Substitutions in a minibinder against a DUF4878 domain-containing protein

Target, a DUF4878 domain-containing protein from Myxococcia: MTKLSRRLGFRSLRAALVLAVASCTFGCASGEIRLGDPFDRKLTLSEAQHRYTVLVRWSQFQKAKSFVAKDDRSAYLMQMKALEDARFTDYESEPIELDEKKEKATIHVTYTLYTPSVPYEVEVTEIQEWTRDGLGNNWHVHSTFDGLPQLAAN

Starting design, a minibinder of 69 residues: SIIEEIIKILKKKIEYYESLNDFVFYYQLYFGNGENQEFLSELRKFILKIISRISRIIFILEMYLKRQQ

Computed backbone of the complex, before any changes:
């Protein structure tokens, strides 16, 4: 008897994912790695943008607001009310490109979603304007969406 | 209610693959290099495609339930 003969195919997906984790150690010896460099502004932006975008994808807007400047949080949550019933099925983010001074980035994220009032998948685009807070590596987002009035139509 | 249980199972699988995507993202961010960067990018795309497929299946099942009322 073999565990590979199980009827459920997701066991082979687990094996593939274990191999992926093992192969992640493959390249560690070939280059210099600098963990947690606080001056790598593209690295800290990449982390913040990933965390924020995943929260939005899962409709965790109360948690996502922590990336928004305090003065903008009420407006942000009001904007996101148009998406409170949305079910996101996919997202795709542009590559991150910092401005010349490494202080700003604009990133377009395209989401695929549906709502009770729009029962087929549609695409909406979030325009994420990231700015760095002072001299630190704290990134804040200003978020706007194309197409929200159509979804918010009462 | 069988369809509702299937949806619960699928949502749990999404949580698993989202955790794996997150792990690969952070590994690439901190340990990515010229030798593994392309592989790690393709791996994340593959994991995200799995999540997207499951999300679409959930969408279809939820629409079916809405019709059944």
């Amino acid at each position: 008897m073999t565990k590979l003969s199980r009827r459920l195919g997701f066991r082979s997906l687990r094996a593939a994912l274990v191999l992926a984790v093992a192969s992640c150690t493959f390249g560690c010896a070939s280059g210099e790695i600098r963990l947690g460099d606080p001056f790598d502004r593209k690295l800290t932006l990449s982390e913040a943008q990933h965390r924020y975008t995943v929260l939005v994808r899962w409709s965790q807007f109360q948690k996502a607001k922590s990336f928004v400047a305090k003065d903008d949080r009420s407006a942000y949550l009001m904007q996101m009310k148009a998406l409170e019933d949305a079910r996101f099925t996919d997202y795709e983010s542009e590559p991150i490109e910092l401005d010349e001074k490494k202080e700003k980035a604009t990133i377009h994220v395209t989401y695929t979603l549906y709502t009770p009032s729009v029962p087929y998948e549609v695409e909406v685009t979030e325009i994420q304007e990231w700015t760095r807070d002072g001299l630190g590596n704290n990134w804040h987002v200003h978020s706007t969406f194309d197409g929200l009035p159509q979804l918010a139509a009462n | 209610s069988i369809i509702e249980e299937i949806i619960k199972i699928l949502k749990k699988k999404i949580e698993y693959y989202e955790s794996l995507n997150d792990f690969v993202f952070y590994y690439q961010l901190y340990f990515g290099n010229g030798e593994n960067q392309e592989f790690l990018s393709e791996l994340r795309k593959f994991i995200l495609k799995i999540i997207s497929r499951i999300s679409r299946i959930i969408f279809i099942l939820e629409m079916y339930l809405k019709r059944q009322q």

The binder has two helices joined by a loop. The first lies against a mostly helical part of the target, including L43, E47, H50 and W58. The second meets the target's strands around R87, T89, D90 and Y114. All structures and outcomes here are computed, and none has been checked by experiment. Each variant is built on and compared with the working design, the best so far.

Binder F25 rests against target S46, E47 and H50, and binder L48 against target Y91. What happens with F25→A and L48→D?

Prediction: The variant ranks far worse, with no reliable placement on the target. Removing a ring and putting a charge at a hydrophobic contact could each be costly, and their effects cannot be separated.

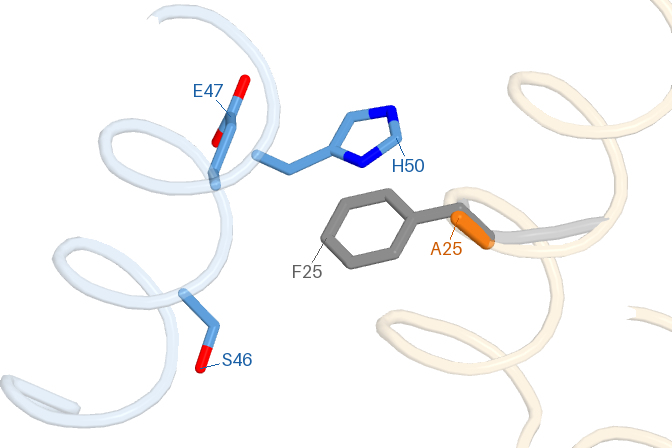
F25→A overlaid on the earlier pose, with the old side chain gray, the new one orange, and target S46, E47 and H50 blue. Dashes in these pictures mark polar contacts in a single prediction; some don't hold up in repeat predictions, and the text doesn't count them.

Binder E18, in the first helix, leans on target W58. What does E18→D do?

Prediction: Predicted affinity increases, and D18 enters the working design. It still touches W58 and now hydrogen bonds to it, while binder Y27 picks up target T25. The shorter side chain probably places its carboxylate better for the indole NH.

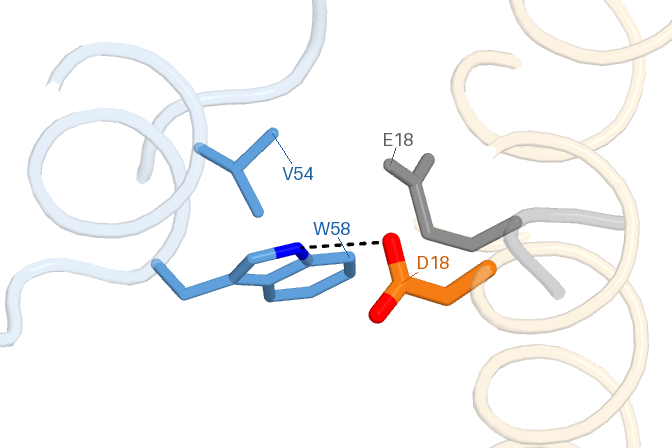
E18→D beside target V54 and W58.

Binder F31 touches target C28 and I33. In the second helix, binder S55 hydrogen bonds to target R57 and touches T89. How do F31→Y and S55→V fare?

Prediction: The pair outperforms the working design in silico, and both are kept. Y31 contacts target C28 and A29. V55 gives up the hydrogen bond and sits against target W58 and T89, which plausibly suit a small hydrophobic group. Binder Y30 and G32 also form backbone hydrogen bonds with target G31 and E32, and binder L29 reaches target I33. Neither substitution can be credited alone.

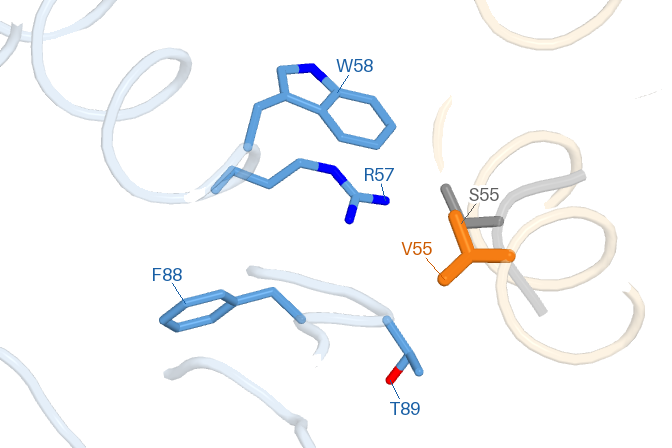
S55→V among target R57, W58, F88 and T89.

Binder F25 contacts target S46, E47 and H50, while G34 in the binder's loop makes a backbone hydrogen bond to target E32. What follows from F25→M with G34→A?

Prediction: The predicted effect is strongly negative. M25 loses E47, A34 lets go of E32, and the recently gained backbone bonds and contact with target I33 disappear. Methionine may replace the ring poorly, or alanine may disturb the loop.

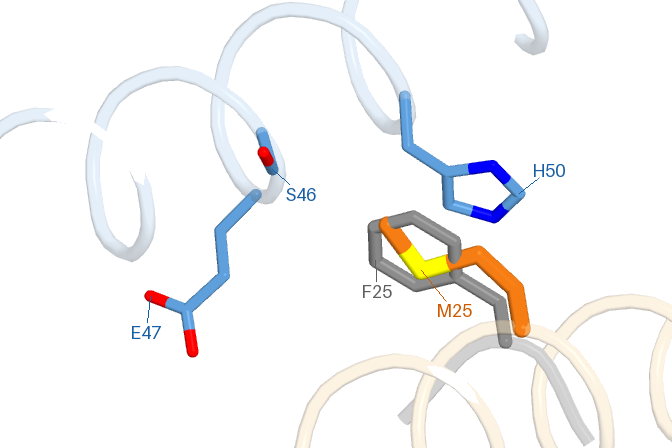
F25→M beside target S46, E47 and H50.

Binder D18 both touches and hydrogen bonds to target W58. How does D18→M compare?

Prediction: Predicted affinity decreases sharply. M18 still lies on W58 but makes no hydrogen bond, and binder L29 slips off target I33. Hydrophobic contact alone seems a poor replacement for aspartate's polar interaction.

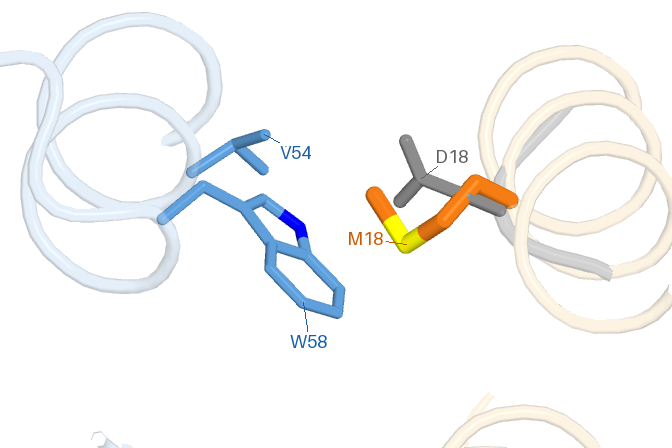
D18→M near target V54 and W58, with the old binder overlaid on the new pose.

With binder F25 lying against target S46, E47 and H50, what is the effect of F25→L alone?

Prediction: It is predicted to weaken binding greatly, and no dependable complex emerges. Leucine is hydrophobic too, so the site probably needs the broad, flat shape of the ring.

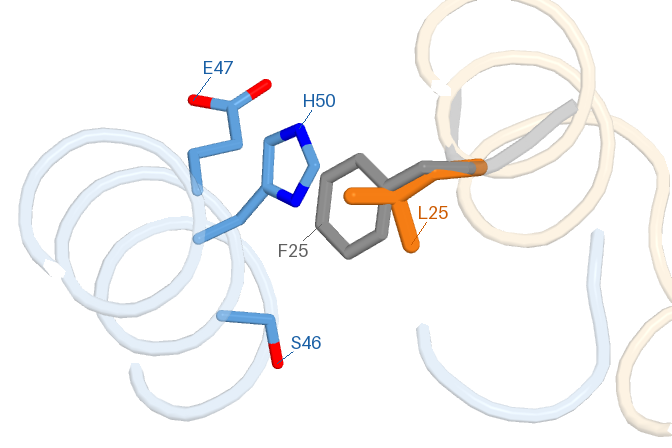
F25→L overlaid on the earlier pose, by target S46, E47 and H50.

Binder E62, late in the second helix, forms a salt bridge with target R87. What does E62→P do?

Prediction: The variant underperforms badly in silico, and its position on the target is uncertain. Proline removes the charge and lacks the backbone NH that a helix uses for hydrogen bonding. Either could explain the result.

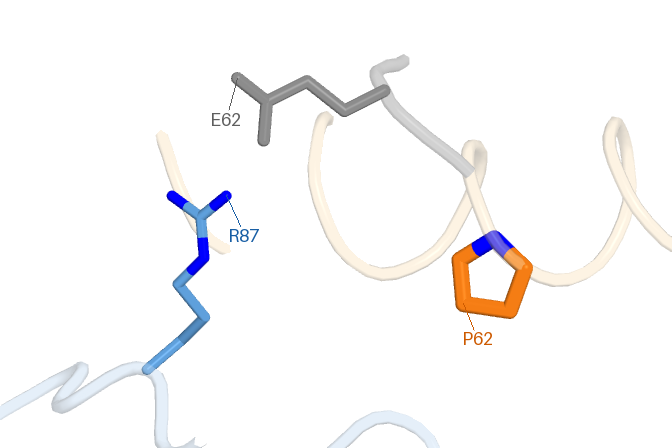
E62→P overlaid on the earlier pose, by target R87.

Binder S52 hydrogen bonds to target D90 and the backbone of T89, while binder V55 touches target W58 and T89. How do S52→F and V55→D fare?

Prediction: This variant ranks worse. F52 spreads over target R57 and F88 through Y91, and binder D55 and D18 form salt bridges with target R87 and R57, respectively. However, the serine's hydrogen bonds go, neither position 18 nor 55 rests on target W58, and binder G32 loses its backbone bond. These losses may outweigh the new contacts.

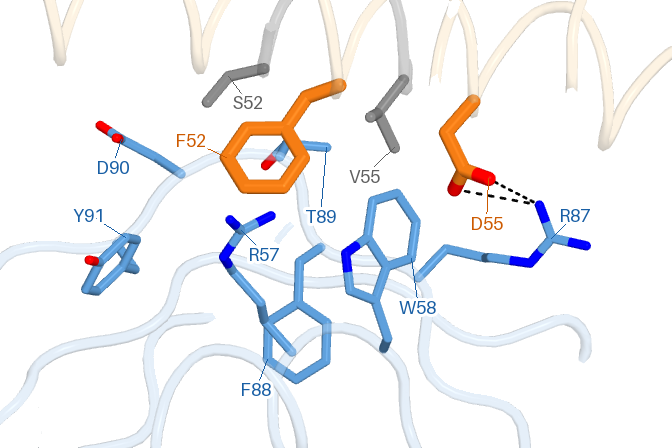
S52→F and V55→D among target R57, W58 and R87 through Y91.

Binder D18 hydrogen bonds to target W58, and binder F25 meets target S46, E47 and H50. What comes of D18→Y with F25→T?

Prediction: There is a large decrease in predicted affinity, with no trustworthy bound arrangement. Both positions have already proved sensitive on their own in these calculations, so both substitutions may contribute.

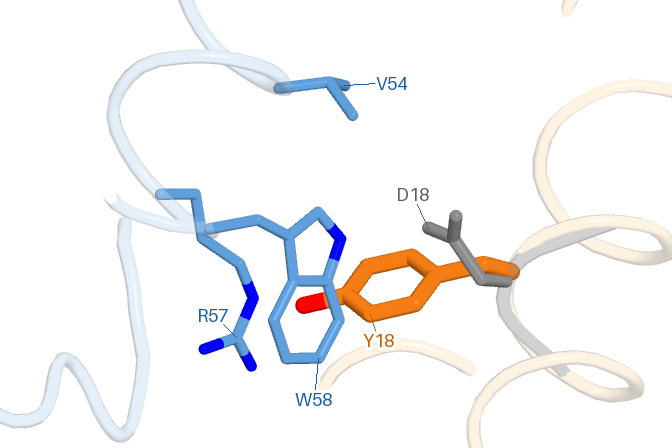
D18→Y overlaid on the earlier pose, by target V54, R57 and W58.

In the second helix, binder F59 touches target Y114, while its neighbour I60 has no lasting target contact. What do F59→W and I60→H do?

Prediction: Together they are predicted to strengthen binding, and both join the working design. W59 spans target R87, Y114, T115 and P116, and binder H60 and R56 also meet Y114. The larger indole and the added imidazole probably cover this patch more fully, though their separate shares are unknown.

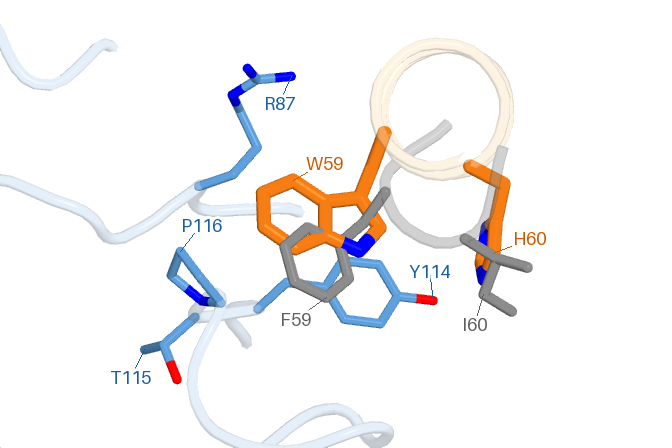
F59→W and I60→H beside target R87, Y114, T115 and P116.

Binder H60 now touches target Y114, and binder E62 pairs with target R87. How does H60→F with E62→I compare?

Prediction: It ranks far worse and cannot be placed with confidence. As with proline at 62, the acidic partner for R87 is gone. That suggests the salt bridge matters, although F60 may share the blame.

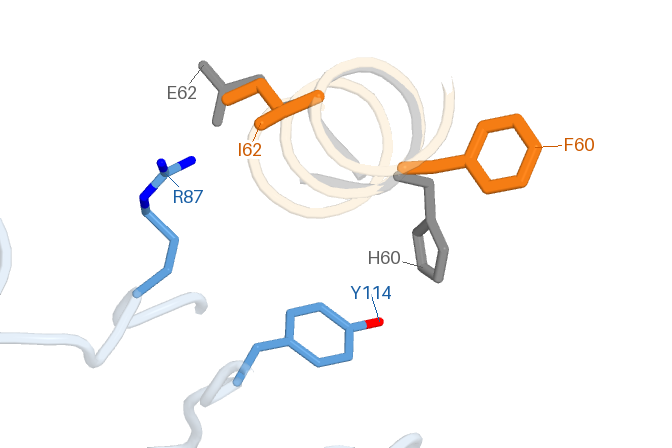
H60→F and E62→I overlaid on the earlier pose, by target R87 and Y114.

In the second helix, binder F46 touches target L13, and binder I57 makes no consistent target contact. What happens with F46→Y and I57→L?

Prediction: Predicted affinity is about unchanged, and neither is kept. Neither new residue holds a contact with the target, so the one with L13 appears dispensable.

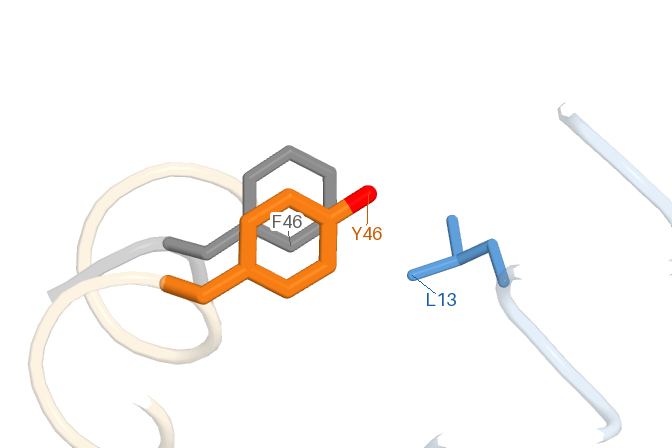
F46→Y near target L13.

Binder L20, in the first helix, rests on target L17, and binder F25 on target S46, E47 and H50. What follows from L20→M and F25→K?

Prediction: The predicted effect is large and negative, and the binder finds no convincing pose. A flexible, charged lysine is probably a poor stand-in for the ring, even near acidic E47, though M20 is not tested separately.

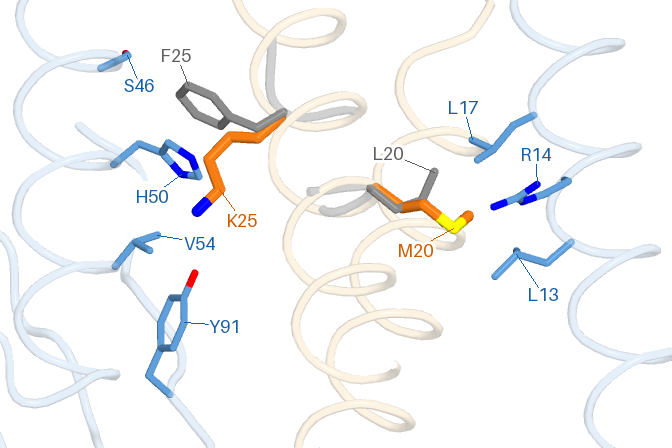
F25→K and L20→M overlaid on the earlier pose, with target residues including L17, S46 and H50.

Binder L20 touches target L17, and binder G34 makes its backbone hydrogen bond to target E32. How do L20→V and G34→K fare?

Prediction: The variant ranks about level, so the working design stands. V20 leaves the target and K34 only grazes E32. Since glycine seems replaceable here, M25 becomes the likelier cause of the earlier drop with F25→M and G34→A.

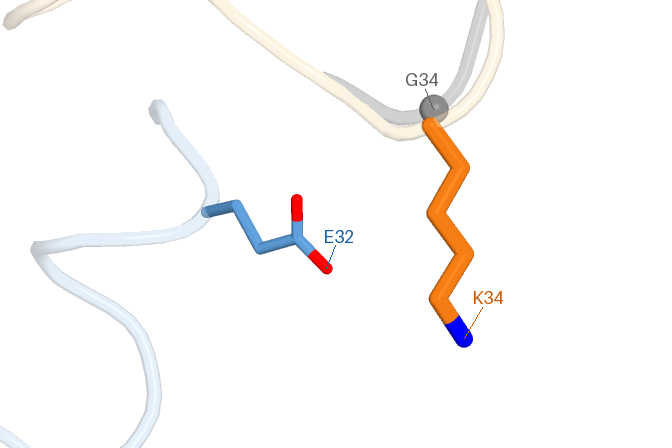
G34→K near target E32.

Binder L29, in the first helix, sits among target I33, L43 and E47, and binder F46 touches target L13. What do L29→M and F46→Y do?

Prediction: The pair performs about the same in silico and is not carried forward. M29 keeps L43 and E47 but loses I33, Y46 leaves L13, and binder F25 loses target S46. Methionine apparently preserves enough hydrophobic contact, and losing I33 is unlikely by itself to explain the earlier drops.

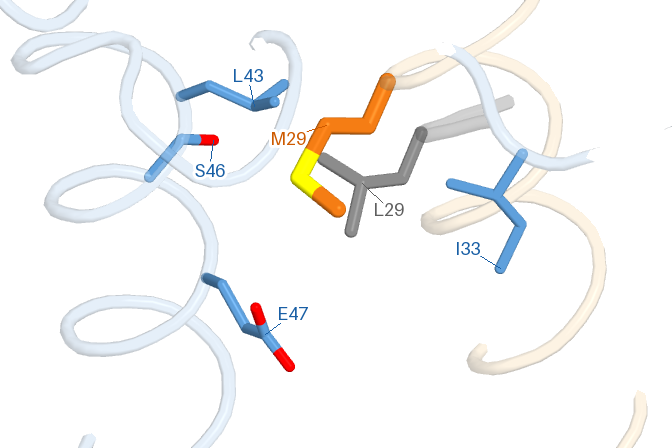
L29→M among target I33, L43, S46 and E47.

Binder I14, in the first helix, leans on target W58, while N36 in the binder's loop has no stable target contact. What comes of I14→L with N36→S?

Prediction: The predicted effect is roughly neutral, and neither is adopted. L14 still meets W58, and S36 stays unengaged. This contact seems to accept either aliphatic shape.

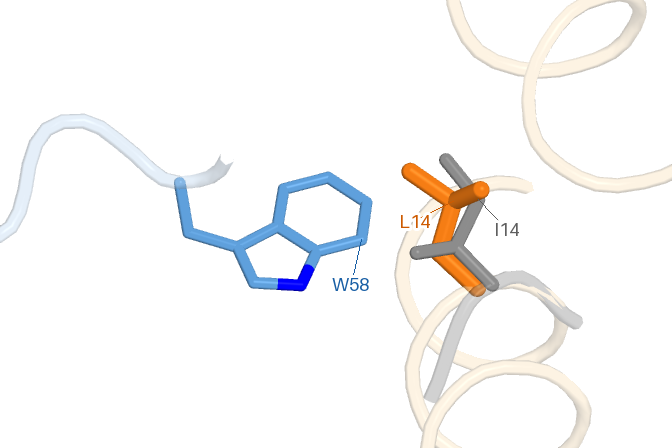
I14→L beside target W58.

Binder F25 lies across target S46, E47 and H50. How does F25→I fare?

Prediction: Predicted affinity decreases steeply, leaving no reliable model of the complex. As with leucine, a branched aliphatic group probably cannot reproduce the ring's flat face.

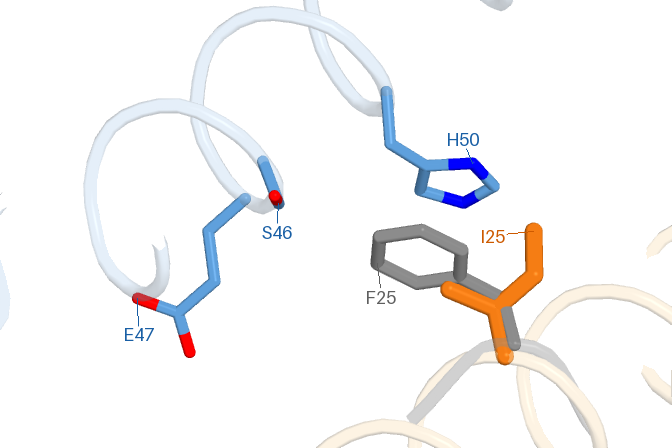
F25→I overlaid on the earlier pose, by target S46, E47 and H50.

The best design overall carries E18→D, F31→Y, S55→V, F59→W and I60→H. It ranks far better than the start, and its interface is predicted with confidence.

Final sequence: SIIEEIIKILKKKIEYYDSLNDFVFYYQLYYGNGENQEFLSELRKFILKIISRIVRIIWHLEMYLKRQQ

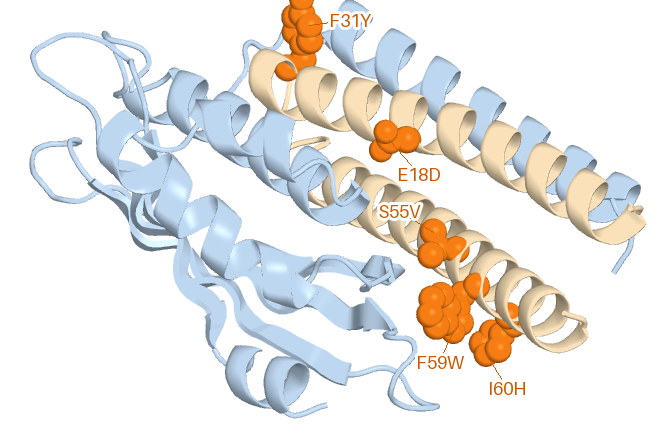
The whole final complex, with the target pale blue, the binder pale orange, and side chains that differ from the start as orange spheres.

On the binder's first helix, the predictions favor phenylalanine at 25 against target S46, E47 and H50. Every replacement tried ranks far worse, though only leucine and isoleucine are tested alone and no other aromatic is tried. Around target W58, they favor a short hydrogen-bond acceptor, aspartate, at binder position 18, and accept isoleucine or leucine at 14.

On the second helix, the favored design has a small polar serine at 52 for the target's strand, a hydrophobic valine at 55 for target W58 and T89, tryptophan and histidine at 59 and 60 around target Y114, and an acidic glutamate at 62 facing target R87. These preferences rest mostly on paired substitutions. Binder Y31 arrives with V55 but has no steady contact in the final complex, so its value is unclear.

Binder positions 20, 29, 36, 46 and 57 tolerate the conservative changes in the neutral variants, and 34 tolerates lysine. The predictions argue against removing the ring at 25, giving up the hydrogen bond at 18, combining bulk at 52 with charge at 55, or replacing the acid at 62, especially with a helix breaker.